Notes on a minibinder for a J domain-containing protein

The target was a J domain-containing protein from the PVC group of bacteria, and the sequence used may be only one domain of it. J domains are best known as partners of Hsp70 chaperones. Every structure and every verdict on binding below was computed from predicted models; nothing was measured.

Target sequence: MLRLFEPTNVISLERAEVLSEATIDNFHFKVTLNPVEKSSCILWFKDCLVSDIFEALGKFSYFDKRNVLDFIVRYSTSVDLREEIDKRHFERRIDNLSPSYFKVIETLDERSKESAYRTLYDLDDIIEKGELAKKRKIMAKKFHPDAGGDHRAMTVINEAYEFLLTRATP

The site combined a strand region (Leu19 to Ile24, Phe29, Val31, Leu43 and Phe60), a short loop at Phe63 and Asp64, and helical residues from Lys65 to Asp86. Much of it was greasy, with Val68, Leu69, Phe71 and Ile72 near the middle, while Lys65, Arg82, Glu83 and Asp86 brought charge.

The binder was a 65-residue minibinder with three helices. Helix 2 ran through the center of the interface, with Ile20, Ile26, Ile27 and Leu30 against the target's nonpolar residues and Lys15 and Arg19 paired with its Glu83. Helix 1 added Leu5 and Leu8 over Leu69, and helix 3 added Tyr44, Leu45, Phe48 and Leu52.

Starting binder: SDEDLEELLSKYSAKRLRRILRATRIIIALVESDKKADPEEKEYLLDFLEELKSEAEKIIARRER

A model of the two together, with the target as the first chain:
């Protein structure tokens, strides 16, 4: 069961009344009225780095606390889908990094490096040690000299890892 | 609270609770951005979502000690 609640329907979004929207990082969310059932709303999701198409994540009743709670809990149960999406997002992002990106990071002063390291690893305020290690492995597959990568890229990736590890929660 | 949030959330792992927190933050942002909704209904729901967020954060902190 890879889908949360309902199949994706791009045409439905084009005709739906948008009640709200928010962008968090590269993720774009919209809430629309459900044209079939006036008492419910549909949550739509798009990863702007992966797709131009919104997907329906599910429906819920906007001001029904119990329904909102149930929706939040069910949204979290799609572990495999969310992890695969997160992995694909990160892989696509690093495929677009140029050698000059790493050269710029090398030239930054120490204060500026933390922000650049967080951006390189695509991290928020909270850094989990396991996620950090996983992302380094993904980058190593692409940028390791044995894979044809530039030595400078791996040096920066490893220096960023060591720095960010000092900021990670256990 | 009415839903007994501590009891409900206590059965989840810290990783699952972080995903619940992420979803909760998204819904908070969406509710806050809805300018057509009744302000009293928004505040009622936002108060509940902040309580949900706070409870999940407390449980995560306890488990990761």
């Amino acid at each position: 069961m890879l889908r949360l609640f309902e199949p994706t329907n791009v045409i439905s979004l084009e005709r739906a009344e948008v009640l709200s929207e928010a962008t968090i990082d590269n993720f774009h969310f919209k809430v629309t009225l459900n044209p079939v059932e006036k008492s419910s709303c549909i949550l739509w999701f798009k990863d702007c780095l992966v797709s131009d198409i919104f997907e329906a994540l599910g429906k819920f009743s906007y001001f029904d606390k119990r329904n909102v709670l149930d929706f939040i809990v069910r949204y979290s149960t799609s572990v495999d889908l969310r992890e695969e999406i997160d992995k694909r997002h990160f892989e696509r992002r690093i495929d677009n990094l140029s050698p000059s990106y790493f050269k710029v990071i090398e030239t930054l002063d120490e204060r500026s490096k933390e922000s650049a390291y967080r951006t390189l690893y695509d991290l928020d305020d909270i850094i989990e040690k396991g996620e950090l290690a996983k992302k380094r492995k993904i980058m190593a597959k692409k940028f390791h000299p044995d894979a044809g990568g530039d030595h400078r890229a791996m040096t920066v990736i490893n220096e960023a890892y060591e720095f960010l590890l000092t900021r990670a929660t256990p | 609270s009415d839903e007994d949030l501590e009891e409900l959330l206590s059965k989840y792992s810290a990783k699952r609770l972080r995903r619940i927190l992420r979803a909760t933050r998204i819904i908070i942002a969406l509710v806050e951005s809805d300018k057509k909704a009744d302000p009293e209904e928004k505040e009622y729901l936002l108060d509940f979502l902040e309580e949900l967020k706070s409870e999940a954060e407390k449980i995560i902190a306890r488990r990761e000690r």

Trial 1 was the swap L30W, near the end of helix 2. The binder's Leu30 had sat among the target's Ser20, Glu21, Ala22, Phe29 and Val31, and its backbone hydrogen-bonded to Ser20. The swap was predicted to be harmful. The model gave no dependable placement for Trp30, so no new contacts could be read; the much larger side chain may simply not have suited the space leucine filled. The starting design stayed the incumbent.

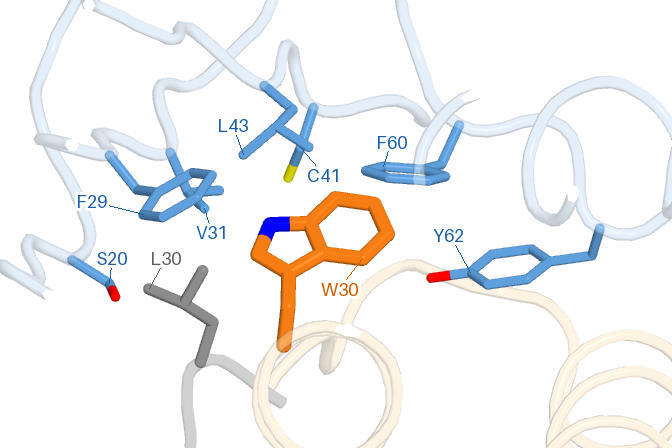
Close-up of L30W, with the old side chain in gray, the new one in orange and the target's Ser20, Phe29, Val31, Cys41, Leu43, Phe60 and Tyr62 in blue. Dashes in these pictures mark polar contacts in a single prediction; the description keeps to bonds found in a majority of the models.

Trial 2 paired A29Y on helix 2 with F48Q on helix 3. The binder's Ala29 had made only slight contact with the target's Ala22, while Phe48 had rested on Lys65 and Leu69. Predicted affinity fell sharply, and the incumbent stood. Neither new side chain could be placed reliably, so the contacts did not explain the result. Trading an aromatic ring for polar glutamine beside Leu69 may have contributed, but the two swaps were not separated.

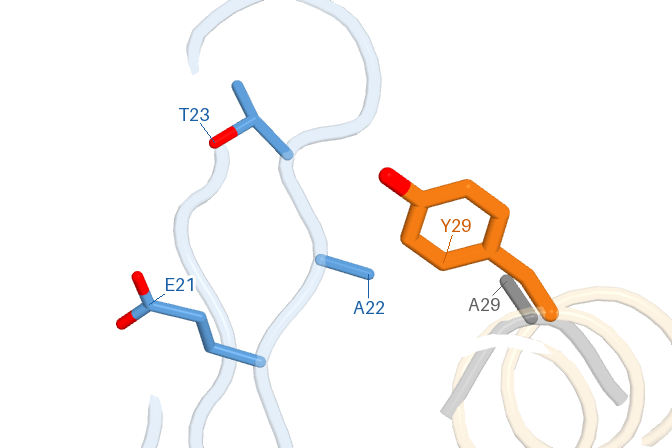
Close-up of A29Y, the variant laid onto the earlier design's pose, with the target's Glu21, Ala22 and Thr23.

Trial 3 returned to position 30 with L30V. The leucine still had the same five target neighbors and the same backbone bond to Ser20. This swap, too, was predicted to be harmful, and it was dropped. Val30 had no trustworthy placement in the model. Valine is nonpolar like leucine but smaller, so it may have filled the space less well.

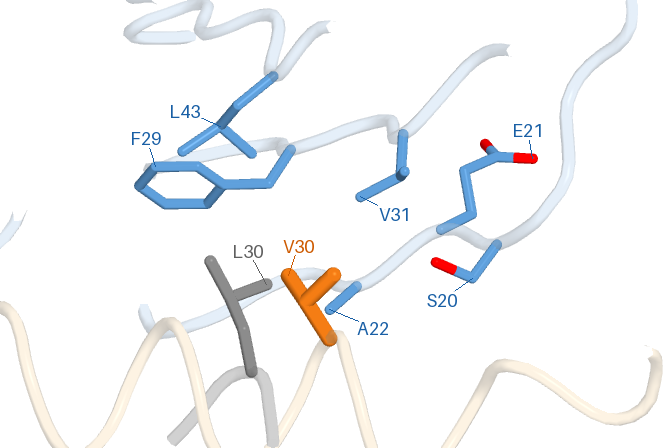
Close-up of L30V, with the target's Ser20, Glu21, Ala22, Phe29, Val31 and Leu43.

Trial 4 made two swaps on helix 2, A23M and I27F. The binder's Ala23 had touched the target's Tyr75, and Ile27 had touched Phe71 and Ile72. Together they were predicted to be helpful, and both were carried forward in a new incumbent. Met23 now reached Ile72 as well as Tyr75, and Phe27 met Leu43, Phe60, Val68, Phe71 and Ile72. The likely reason was more nonpolar surface against a greasy part of the target, though the trial could not divide the credit.

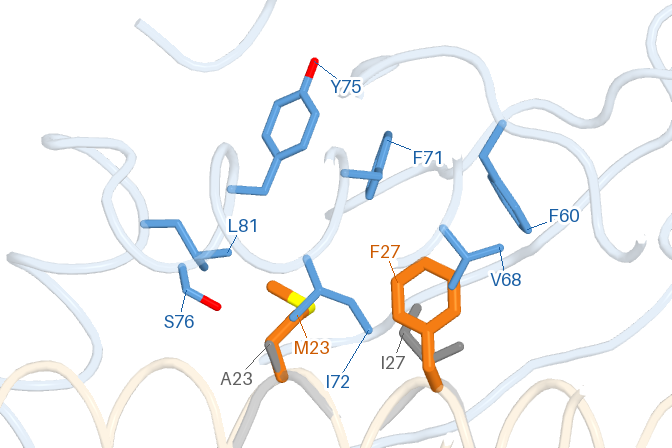
Close-up of I27F and A23M, the old binder laid onto the new pose, with the target's Phe60, Val68, Phe71, Ile72, Tyr75, Ser76 and Leu81.

Trial 5 tested M23E alone, replacing the methionine that lay against the target's Ile72 and Tyr75. It was predicted to be very harmful, and Met23 was kept. Glu23 touched Tyr75 and Ser76 but no longer Ile72, and the backbone hydrogen bond from the binder's Arg19 to Ser76 disappeared. A negative charge probably suited this largely nonpolar spot poorly.

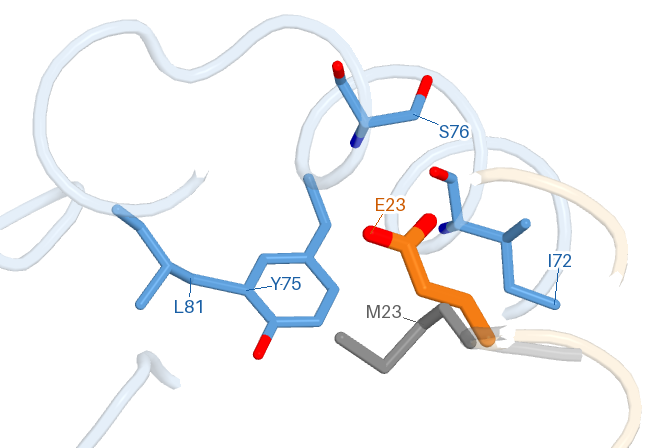
Close-up of M23E, with the target's Ile72, Tyr75, Ser76 and Leu81.

Trial 6 combined L30N on helix 2 with F48L on helix 3. The binder's Leu30 still lay among Ser20, Glu21, Ala22, Phe29 and Val31 of the target, and Phe48 lay on Lys65 and Leu69. Predicted affinity dropped by a large margin, leaving the incumbent in place. The model settled on no clear position for either new residue. Polar asparagine was probably a poor stand-in for leucine near Phe29 and Val31, but the share owed to F48L was unknown.

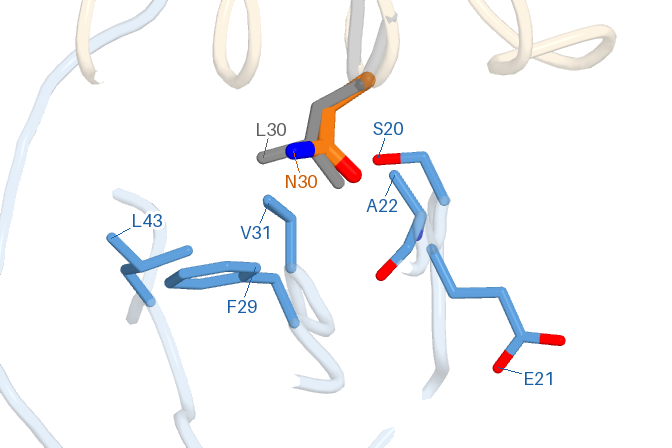
Close-up of L30N, the variant laid onto the earlier design's pose, with the target's Ser20, Glu21, Ala22, Phe29, Val31 and Leu43.

Trial 7 was F27Y, a change of one hydroxyl group in the middle of helix 2. The binder's Phe27 had been in contact with the target's Leu43, Phe60, Val68, Phe71 and Ile72. The swap was predicted to be strongly harmful and was not kept. Tyr27 held most of those neighbors, lost Leu43, and gained Tyr62 along with a hydrogen bond to its backbone. That bond evidently did not rescue the design in the model; the cost may have come from placing a polar group in greasy surroundings.

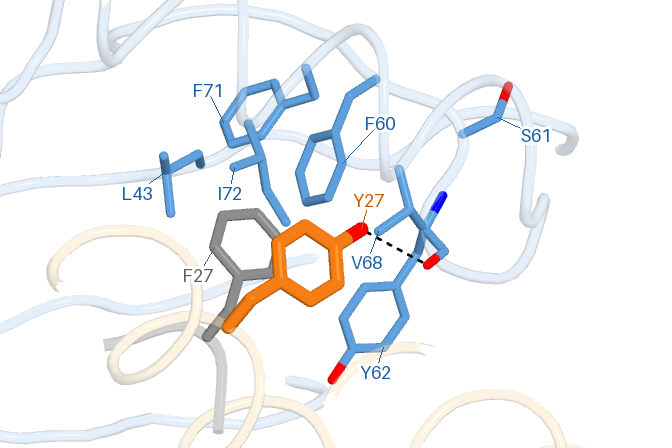
Close-up of F27Y, with the target's Leu43, Phe60, Ser61, Tyr62, Val68, Phe71 and Ile72.

Trial 8 was R22Q on helix 2. The binder's Arg22 had formed a salt bridge with the target's Asp86. Predicted affinity hardly moved, so the swap looked harmless and the incumbent was left as it was. Gln22 lost the salt bridge and made only slight contact with Arg82. The charge pair therefore seemed to contribute little in the model, perhaps because it lay at the rim of the interface.

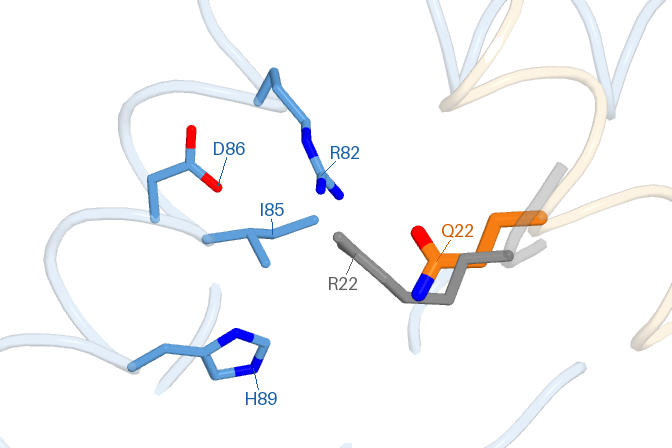
Close-up of R22Q, with the target's Arg82, Ile85, Asp86 and His89.

Trial 9 joined S33N, at the end of helix 2, with E41K on helix 3. The binder's Ser33 had made light contact with the target's Leu19, Ser20 and Glu21, and Glu41 had lain against Phe63. The pair was predicted to be helpful and became part of the incumbent. The side chain of Asn33 hydrogen-bonded to the backbone of Glu21, while Lys41 stayed against Phe63. The new bond was a plausible source of the gain, but neither swap was tried alone.

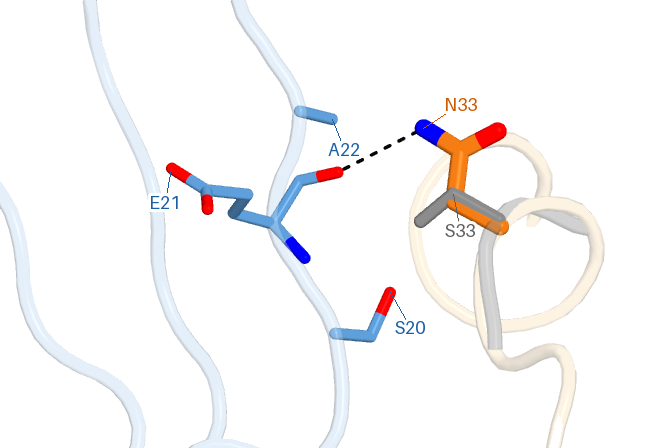
Close-up of S33N, the old binder laid onto the new pose, with the target's Ser20, Glu21 and Ala22.

Trial 10 was L52T, toward the far end of helix 3, where the binder's Leu52 had touched the target's Leu69. The outcome was neutral: predicted affinity stayed about level, and Leu52 was retained. Thr52 only grazed Leu69, and the binder's Leu30 lost its contact with Ser20 and a backbone hydrogen bond to Tyr62. With Leu69 as its one target neighbor, position 52 may have had little to lose.

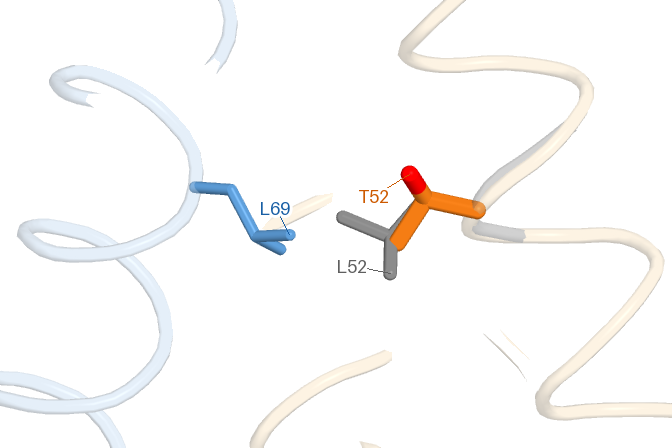
Close-up of L52T, the old binder laid onto the new pose, with the target's Leu69.

Trial 11 set L8M on helix 1 beside R22N on helix 2. The binder's Leu8 had rested on the target's Leu69, and Arg22 no longer showed a lasting contact in the incumbent. The pair was predicted to be harmless, with no real gain, so neither was adopted. Met8 kept Leu69 and added Val73, while Asn22 had no steady target contact. Methionine is also nonpolar, which may be why it was tolerated at position 8.

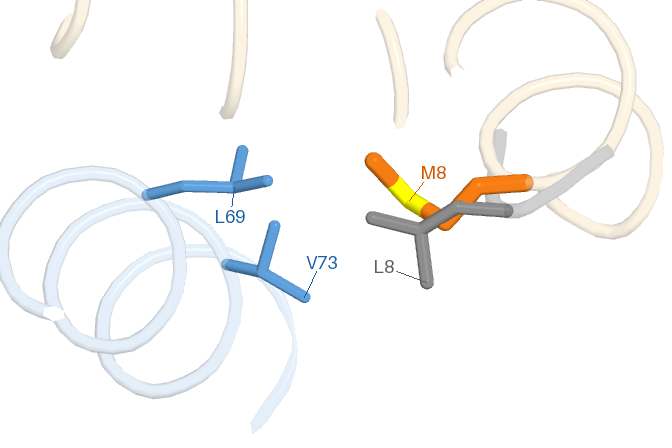
Close-up of L8M, with the target's Leu69 and Val73.

Trial 12 combined R18E on helix 2 with F48L on helix 3. The binder's Arg18 had no steady partner on the target, whereas Phe48 covered Lys65 and Leu69. Predicted affinity fell, and both swaps were set aside. Glu18 still found no partner, and Leu48 kept Lys65 but lost Leu69. Tyr44 of the binder also lost its hydrogen bond to Lys65, although Leu52 gained Ile72. The smaller, non-aromatic side chain at position 48 was a possible cause, but R18E could not be ruled out.

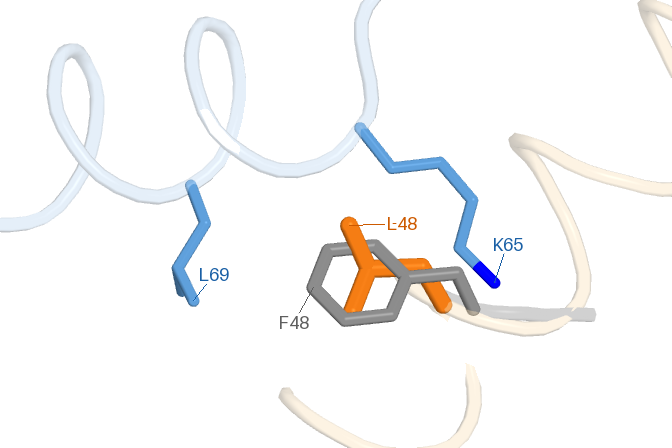
Close-up of F48L, with the target's Lys65 and Leu69.

Trial 13 brought Y12F, in the loop before helix 2, together with L45P on helix 3. The binder's Tyr12 had touched the target's Val73 and Thr77, and Leu45 had touched Phe63 and Lys65. The pair was predicted to be severely harmful and went no further. Phe12 kept both of its neighbors; Pro45 kept Phe63 but lost Lys65, and the nearby Lys41 and Lys42 both came away from Phe63. Proline tends to disrupt helices, which makes L45P the likelier culprit, though not a proven one.

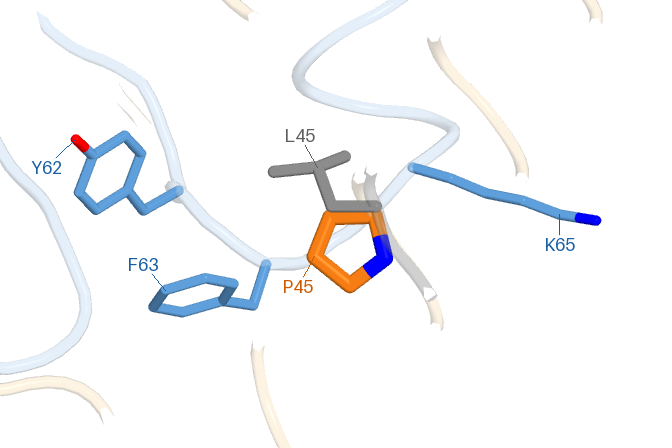
Close-up of L45P, with the target's Tyr62, Phe63 and Lys65.

Trial 14 paired L5I on helix 1 with L45V on helix 3. The binder's Leu5 had made faint contact with the target's Leu69, and Leu45 was again on Phe63 and Lys65. The outcome was a predicted loss of affinity, so the incumbent held. Ile5 had no steady contact, and Val45 touched Phe63 but not Lys65. Valine's shorter side chain may have been part of the reason, with the effect of L5I left unresolved.

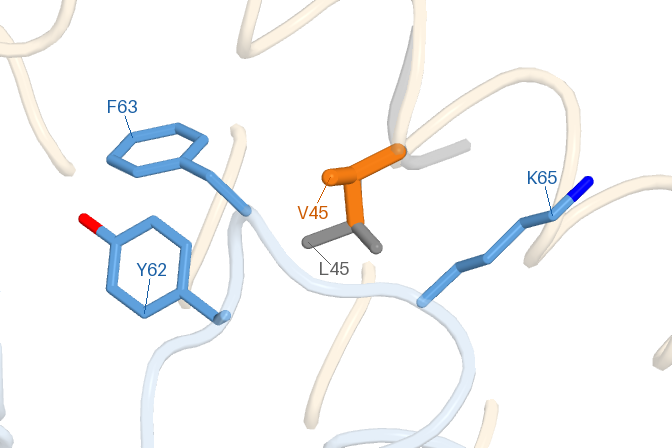
Close-up of L45V, with the target's Tyr62, Phe63 and Lys65.

Trial 15 joined A37I, in the loop between helices 2 and 3, with F48I on helix 3. The binder's Ala37 had touched the target's Phe63, and Phe48 had touched Lys65 and Leu69. Predicted affinity fell steeply, and both swaps were discarded. Ile37 moved to Tyr62, while Ile48 kept both of Phe48's neighbors. Several loop contacts formed around Leu19 and Ser20, but Leu8 lost Leu69. These mixed changes did not clearly explain so large a drop.

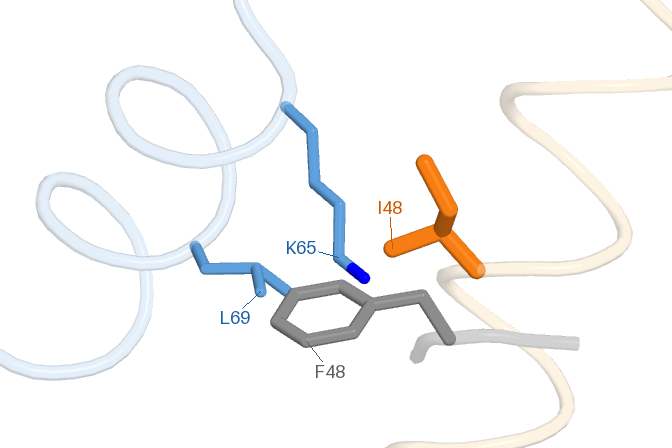
Close-up of F48I, with the target's Lys65 and Leu69.

Trial 16 made F27L and V31L together on helix 2. The binder's Phe27 had its five neighbors, Leu43, Phe60, Val68, Phe71 and Ile72, and Val31 touched Tyr62. The pair was predicted to be harmless, neither raising nor lowering affinity noticeably, and the incumbent was unchanged. Leu27 kept only Phe71 and Ile72, and Leu31 kept Tyr62. New contacts from the binder's Ser13, Lys15 and Arg16 to target residues 123 to 125 may have offset the loss; both new side chains were also still nonpolar.

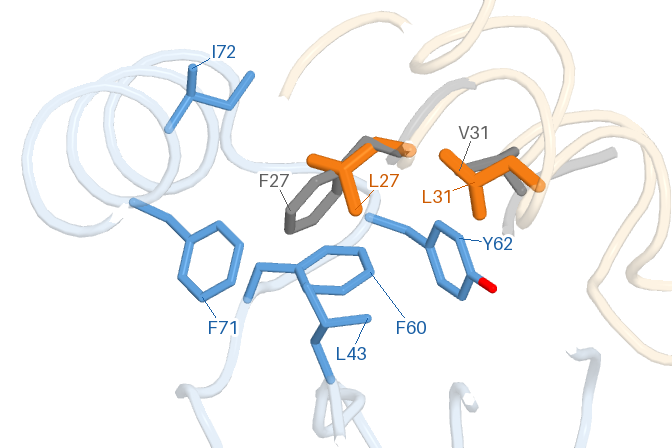
Close-up of F27L and V31L, the old binder laid onto the new pose, with the target's Leu43, Phe60, Tyr62, Phe71 and Ile72.

Trial 17 was D34Y, in the loop just after helix 2. The binder's Asp34 had touched the target's Leu19 and Tyr62 and hydrogen-bonded to Tyr62. The swap was predicted to be helpful, and D34Y joined the incumbent. Tyr34 lay against Leu19 and Phe63. Phe27 and Val31 also gained Phe63, although Ala37 and Lys41 lost it. An aromatic side chain probably suited these nonpolar neighbors better than a charged one.

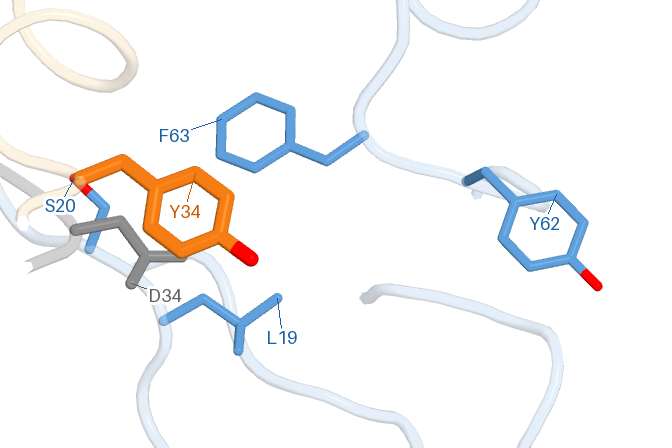
Close-up of D34Y, with the target's Leu19, Ser20, Tyr62 and Phe63.

That last incumbent was the best design overall, carrying A23M, I27F, S33N, E41K and D34Y. Its predicted affinity was far above that of the starting binder.

Final binder: SDEDLEELLSKYSAKRLRRILRMTRIFIALVENYKKADPEKKEYLLDFLEELKSEAEKIIARRER

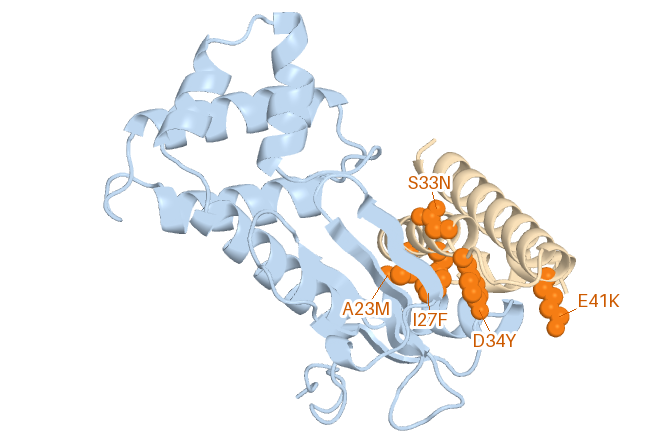
The whole final complex, with the target in pale blue, the binder in pale orange and the side chains that differ from the start shown as orange spheres.

Taken together, the predictions favored a binder whose second helix presented a nonpolar face to this target. Position 30 appeared to want leucine: tryptophan and valine each lowered predicted affinity alone, and asparagine did so alongside another swap. Position 27 favored a nonpolar side chain among Leu43, Phe60, Val68, Phe71 and Ile72. Phenylalanine served well there, leucine was tolerated when paired with V31L, and tyrosine was costly. Position 23 favored methionine over glutamate beside Ile72 and Tyr75.

At the end of that helix and in the loop after it, the predictions favored Tyr34 against Leu19 and Phe63, and probably a side chain at position 33 able to hydrogen-bond to the backbone of Glu21. The benefit of Asn33 remained tied to E41K.

On helix 3, Phe48 over Lys65 and Leu69 looked worth keeping, since every trial that replaced it fell, though always with a partner swap. Leu45 deserved similar caution, with proline the replacement to avoid most. Positions 22 and 52 looked more forgiving, and position 8 accepted methionine in a paired trial. The main things to avoid were charge or added polarity against the greasy center, and changes of size at position 30.